# Editing a minibinder against restriction endonuclease subunit S

The binder covered a mostly helical surface on restriction endonuclease subunit S from Campylobacterales, where hydrophobic side chains lay beside a polar rim. The sequence used may represent a single domain.

Target sequence: MNATQSHPLESLLAQHCPNGVEFKRLGEVCEVQKGQQLNKTQLLGNGKFPVINGSINLYGFWNEFNANANRITISQGGASAGYVNFMTTPFWAGTHCYIIENEKENVIYKFLYYLLKNQQNFLMTSQYGAGIPALAKNKIENLQIPLPPLEVQRDIVEILDKFDTLTNDLARGLPAEIEARKKQYEYYRERLLDFR

Starting minibinder, 81 residues: MTFEEFFEIGEKGFSSPEGQELVKKIIEAAKEGKLSKENIEDIELAAYAMAALLSASKGDKAADAFKKDAKELFEILEKYR

This is the structural model for those sequences.
Amino acid sequence: MNATQSHPLESLLAQHCPNGVEFKRLGEVCEVQKGQQLNKTQLLGNGKFPVINGSINLYGFWNEFNANANRITISQGGASAGYVNFMTTPFWAGTHCYIIENEKENVIYKFLYYLLKNQQNFLMTSQYGAGIPALAKNKIENLQIPLPPLEVQRDIVEILDKFDTLTNDLARGLPAEIEARKKQYEYYRERLLDFR
Amino acid sequence: MTFEEFFEIGEKGFSSPEGQELVKKIIEAAKEGKLSKENIEDIELAAYAMAALLSASKGDKAADAFKKDAKELFEILEKYR
């Protein structure tokens, strides 16, 4: 099938080979930071913000946060070491949680998320030590990642964001989700003549 | 069936049990008229975006295998476009 003319991603596919797409170390384009200690006895059942500390599941809740919404976390330890998550609310990251911060201008943050999520199995199998798994910070920083032009990064993010929404709709029953979106659309439409 | 499962399909392909479950749900939505033409285009573009990520991370052979499986899904979806 020759689709080089009709799909922007065919152009991306032509550019992604090692000789055609620039690769950089992850640590060259962002910072990998650790969270801060919060003892389990401090957790609040009615806390405002989720607490993440190295498990796929929430550690608990607390009334403070140390990380803003829309940040990538990578689990450091435990059976879930290497798990890549994207937190959509402010949260508290514990000491067994890496946070991706301070990305440079040549990378779109959500593009890093999709890249890292695609590398999740590699990260989860790259643990050291025989006992309890733990993921070294430098293993994350030394990941080789492709850095296509920002326009390509933006296209990939937009496409995958739309697909994530669609798959969530399919998983949760489309009629209920469609109605919620219709109500949201109608709300913005009432303010609308300024949108168009 | 979530975004997490989509990345598993990237490794295992649409022919795997996990992939076939997602394909089944997509086709059911299509048969019920719940997928717009734009939704079908979004599915196709997402598969190409996944192929690009796979080529970068695991090489062109993995990406080509994934695209081959995805194109079979695309042919089915053409009936509902």

All structures and changes in binding were computed, not measured.

At the start, the binder's third helix ran along target residues L166, F163, L160 and I159 and reached P146 and N118. Its first helix also met the target's F163, along with Y114 and the rim formed by K117, N118, Q120 and N121. Each candidate was compared with its parent, the best design up to that point.

## 1. N39→I

The binder's N39, early in the third helix, rested against target L166. Replacing it with isoleucine was predicted to impair binding.

I39 touched the same leucine and found no other partner. A hydrophobic side chain would seem to suit that neighbour, so the contacts did not explain the loss. The starting design remained the parent.

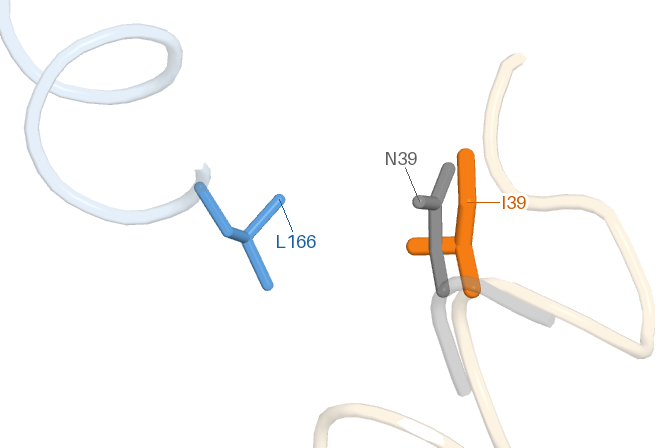
N39→I beside target L166, with the old side chain in gray, the new one in orange and target residues in blue. Here and below, any dashes link polar atoms that lie close in one sampled model; the text counts only contacts that most of the models share.

## 2. L53→I

Further along the third helix, L53 only grazed target Y114, L115, N118 and L160. With isoleucine in its place, predicted affinity fell.

I53 lay against target N118 and I156, while binder E4 lost contact with target Y83. Isoleucine matches leucine in size but branches closer to the backbone, so shape or a lower preference for helices may have mattered. The edit was dropped.

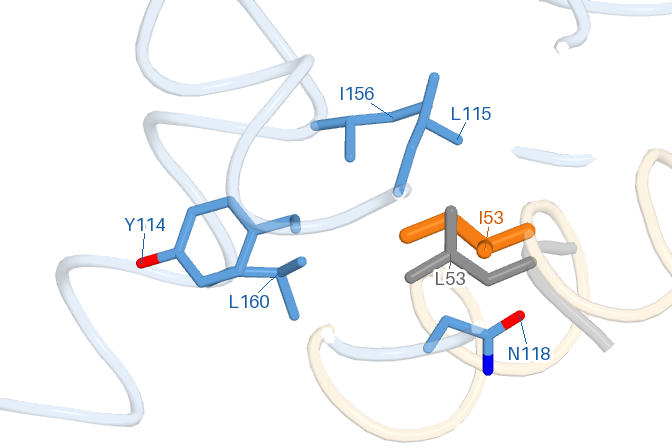
L53→I among target Y114, L115, N118, I156 and L160.

## 3. S57→Q

Near the end of the third helix, S57 formed a hydrogen bond with target N118. The candidate carrying glutamine here was expected to be a stronger binder.

Q57 still bonded to N118, added a hydrogen bond to the backbone of target L115, and settled against L115, N118 and P146. Elsewhere, binder I43 gained contact with target F163, and binder L53 with target F111 and I156. The longer side chain probably reached partners that serine could not, helping to seat the helix. This candidate became the parent.

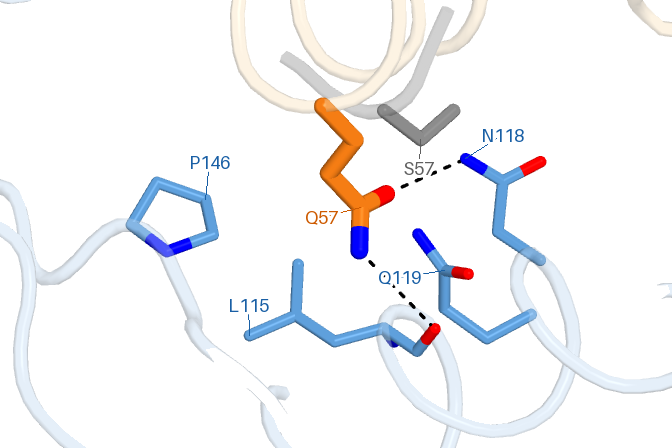
S57→Q with target L115, N118, Q119 and P146.

## 4. A46→Q

A46, in the middle of the third helix, sat against target F163. Changing it to glutamine made predicted affinity fall sharply.

The candidate could not be placed reliably on the target. Alanine probably allowed the helix to approach the aromatic ring closely, leaving little room for a long polar side chain. The parent kept A46.

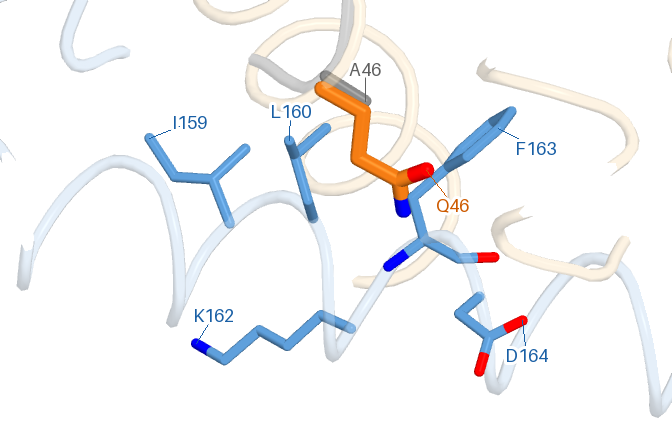
A46→Q superimposed on the parent's pose, with target I159, L160, K162, F163 and D164.

## 5. A49→V

One helical turn onward, A49 touched target L160. An edit to valine left predicted affinity essentially unchanged.

V49 reached target L9, I156 and I159 as well as L160, but the binder shifted and its L53 lost contact with target F111. The local gains may have been offset by poorer seating nearby, and the edit was not kept.

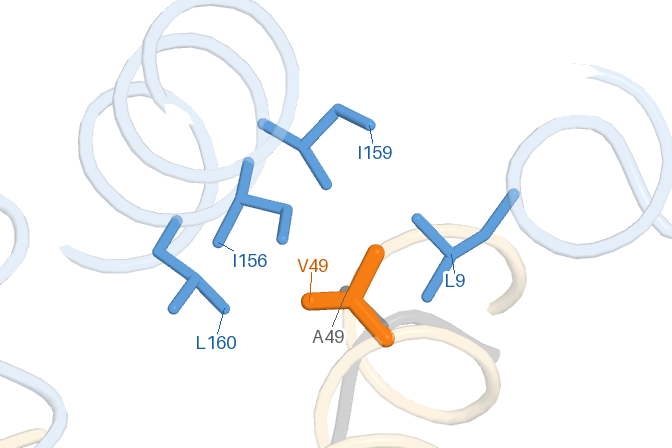
A49→V among target L9, I156, I159 and L160.

## 6. L53→H

In the parent, L53 of the third helix nestled against target F111 and I156. Histidine at this position was predicted to impair binding severely.

No dependable bound arrangement emerged. A rigid, polar ring was probably a poor match for these hydrophobic neighbours, since burying its nitrogens without hydrogen-bond partners is costly. Leucine stayed.

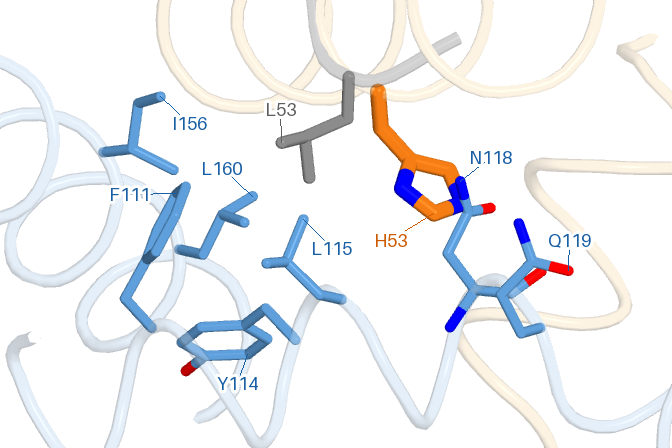
L53→H overlaid on the parent's pose, with target F111, Y114, L115, N118, Q119, I156 and L160.

## 7. F6→N

F6, on the first helix, leaned on target F163. With asparagine there, the candidate was expected to bind about as well as the parent.

N6 made no lasting contact with the target. The binder moved, however, bringing its Y48 against target H7 and its M50 against target L160 and F163. These contacts may have compensated for the missing ring. The parent was retained.

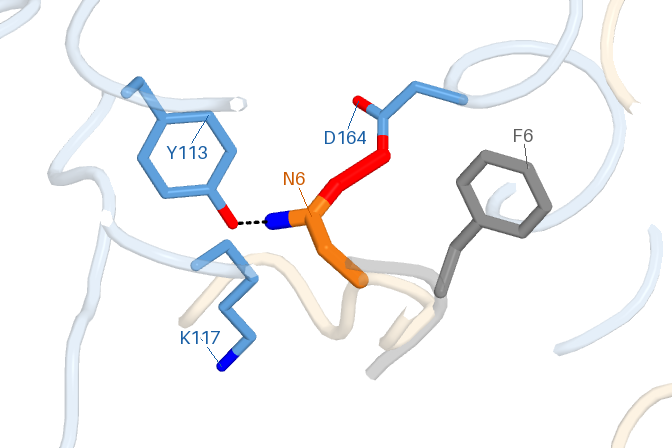
F6→N with the parent laid onto the candidate's pose, showing target Y113, K117 and D164.

## 8. M50→Q

M50, on the third helix, only brushed target N118. When it became glutamine, predicted affinity rose.

Q50 formed a hydrogen bond with N118. Binder Q57 no longer packed closely against that residue but kept its own hydrogen bond to it. Glutamine has roughly methionine's reach and ends in an amide that can donate and accept hydrogen bonds, which likely suited the target's asparagine better. The new parent carried both Q50 and Q57.

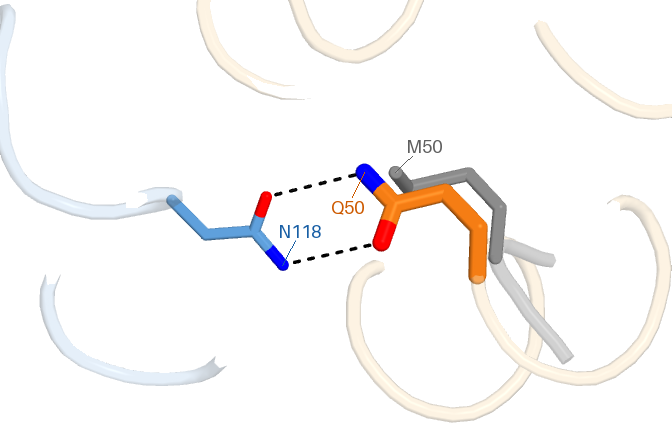
M50→Q next to target N118.

## 9. A56→V

Late in the third helix, A56 met target P146. The valine candidate was expected to be a weaker binder.

V56 touched target V21 as well as P146, and the pose shifted. Binder M1, L35 and A49 picked up target T167, L170 and I159, respectively. Meanwhile, binder F3 parted from target L160, and binder E8 lost its hydrogen bond and packing with target Q120. The extra bulk may have pushed the binder into a less favorable position, so the added contacts brought no net benefit. Alanine was retained.

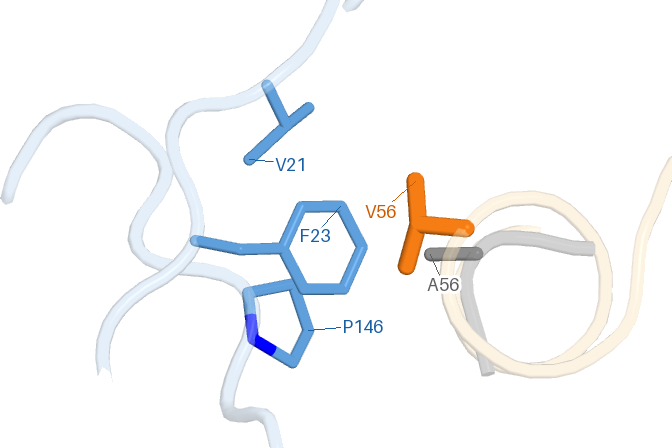
A56→V near target V21, F23 and P146.

## 10. F7→M

In this parent, F7 of the first helix lay against target L160. Substituting methionine was predicted to make little difference to binding.

M7 contacted target Y114 and K117 instead, and binder A49 gained target I159. The flexible hydrophobic chain seemed to exchange one packing arrangement for a comparable one. The edit was not carried forward.

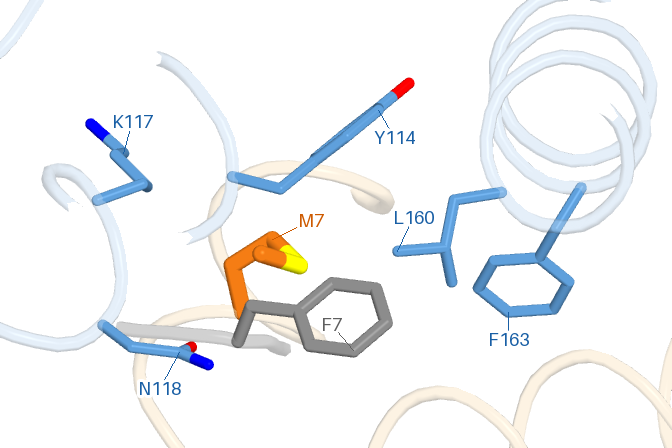
F7→M with target Y114, K117, N118, L160 and F163.

## 11. A47→I

A47 belonged to the third helix but had no consistent partner on the target. With isoleucine there, predicted affinity stayed about level.

I47 found no partner either, probably explaining why its bulk was tolerated. The pose did shift: binder M1, E11 and L35 met target T167, N121 and L170, respectively, while binder F7 left target L160 and binder E8 left target Q120. The parent was unchanged.

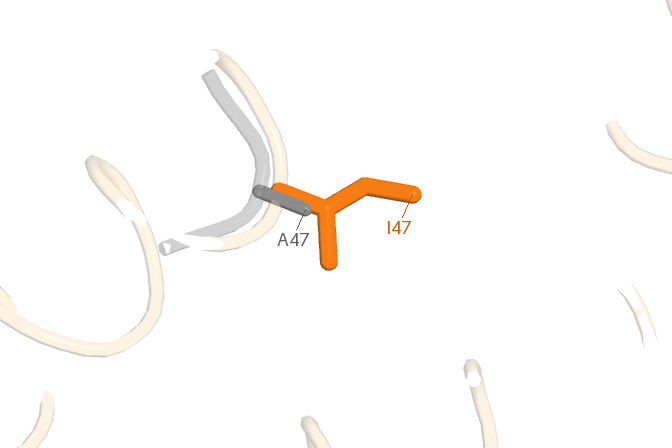
A47→I, with no target residue near enough to be drawn.

## 12. Q57→N

The parent's Q57 hydrogen-bonded to target N118 and the backbone of L115, and lay against L115 and P146. Shortening it to asparagine was predicted to impair binding greatly.

N57 instead touched and hydrogen-bonded to target Q119. In the shifted pose, binder E4 and E11 bonded to target Q120 and N121, while binder F7 and E8 lost target L160 and Q120, respectively. Asparagine offers the same amide on a chain one carbon shorter, which suggested that reach was decisive. Q57 stayed.

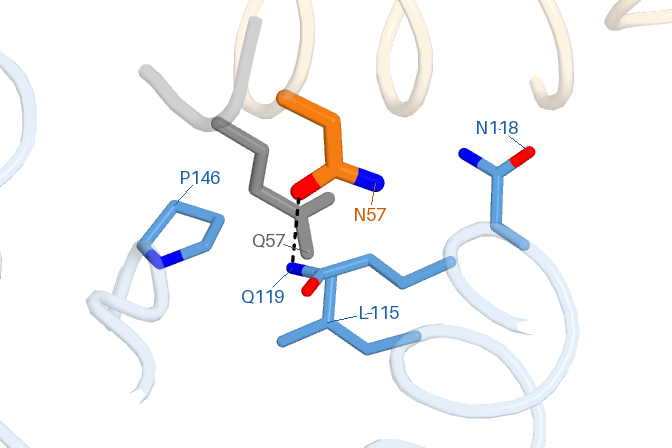
Q57→N beside target L115, N118, Q119 and P146.

## 13. E8→D

E8, on the first helix, touched and hydrogen-bonded to target Q120 and shared a backbone hydrogen bond with target N121. The aspartate candidate was expected to be neither a stronger nor a weaker binder.

The shorter D8 scarcely reached Q120, and binder F3 lost contact with target L160. The hydrogen bonds at this rim may have been worth little because water competes for exposed polar groups. The parent kept E8.

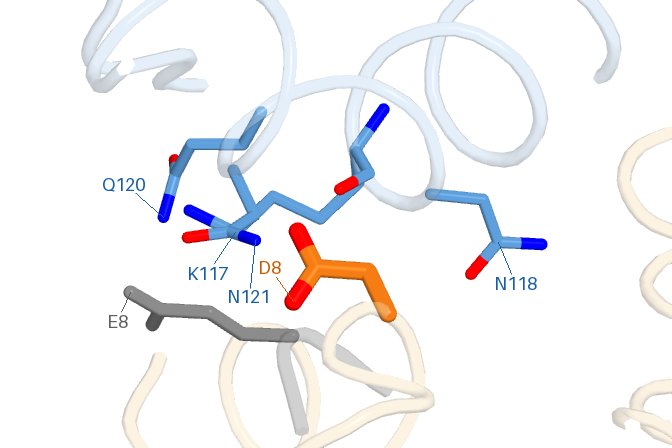
E8→D near target K117, N118, Q120 and N121.

## 14. L53→E

L53 still joined the third helix to target F111 and I156. On its replacement with glutamate, predicted affinity fell steeply.

The model gave no trustworthy placement for the binder. Moving a charged carboxylate out of water and against hydrophobic side chains is expensive, and that was the likely cause. The edit was discarded.

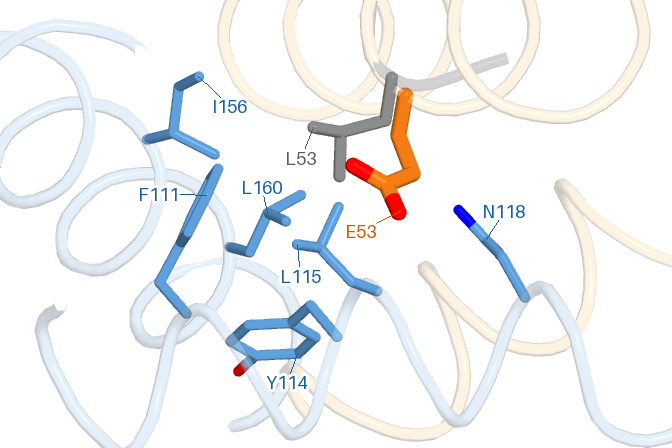
L53→E set onto the parent's pose, with target F111, Y114, L115, N118, I156 and L160.

## 15. Q57→S

This edit restored the starting serine in place of Q57, which engaged target L115, N118 and P146. The candidate was expected to be a much weaker binder.

S57 merely skimmed target Q119. As the binder moved, its F3 traded target L160 for Y113, its E11 bonded to target N121, and its E8 lost part of its hold on the rim. Serine, like asparagine, was probably too short. The predicted loss was larger than the earlier gain from S57→Q, hinting that the benefit of Q50 depended on Q57. The parent was kept.

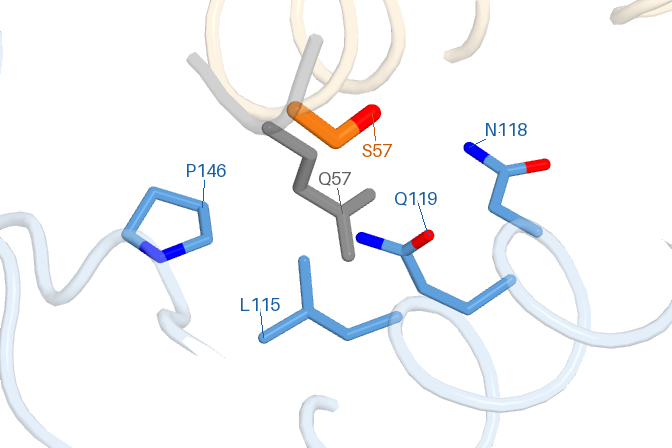
Q57→S with target L115, N118, Q119 and P146.

## 16. L53→S

Serine replaced L53, the third-helix residue that met target F111 and I156. The edit was predicted to impair binding heavily.

The bound position was too uncertain for new contacts to be read. A small polar side chain presumably left the hydrophobic patch uncovered, and the edit was not adopted.

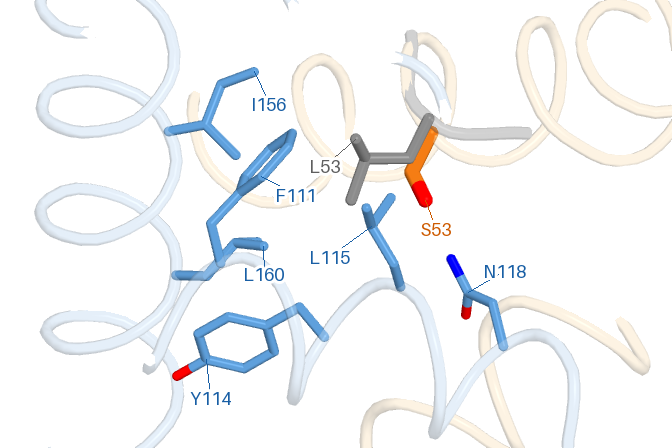
L53→S superimposed on the parent's pose, with target F111, Y114, L115, N118, I156 and L160.

## The best design

Candidate 8, carrying S57→Q and M50→Q, was the best overall. It was expected to be a much stronger binder than the starting design, and its interface was modelled with confidence.

Final sequence: MTFEEFFEIGEKGFSSPEGQELVKKIIEAAKEGKLSKENIEDIELAAYAQAALLSAQKGDKAADAFKKDAKELFEILEKYR

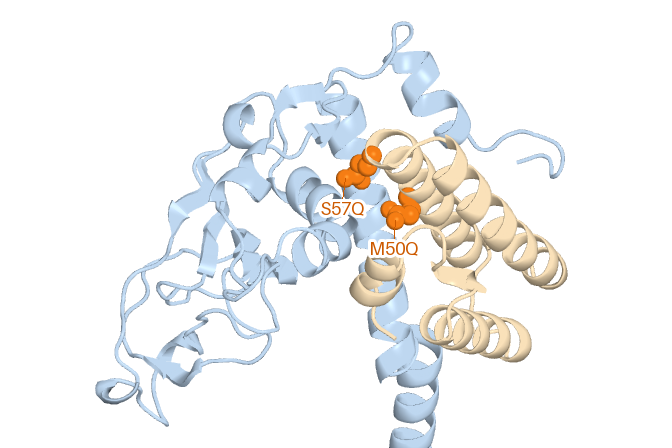
The final complex, with the target in pale blue, the binder in pale orange and the side chains that differ from the start as orange spheres.

## What this target wants from a binder

The predictions favored a third helix that combined close hydrophobic fit with long, neutral polar side chains. Glutamine was preferred at binder position 57, where it reached target N118 and the L115 backbone, and at position 50, where it also bonded to N118. Leucine at binder position 53, facing target F111 and I156, fared better than every replacement tried. Alanine suited binder positions 46 and 56, opposite target F163 and P146.

The first helix added hydrophobic cover and polar contacts, but tolerated the individual edits at positions 6, 7 and 8. Larger hydrophobic residues at binder positions 47 and 49 brought no predicted gain.

The predictions argued most strongly against shortening binder residue 57, making 53 polar or charged, and putting a long polar chain at 46. They also disfavored isoleucine at 39 or 53 and valine at 56. Overall, they rewarded side chains whose length and chemistry matched a specific partner on the target, while extra bulk alone did not help.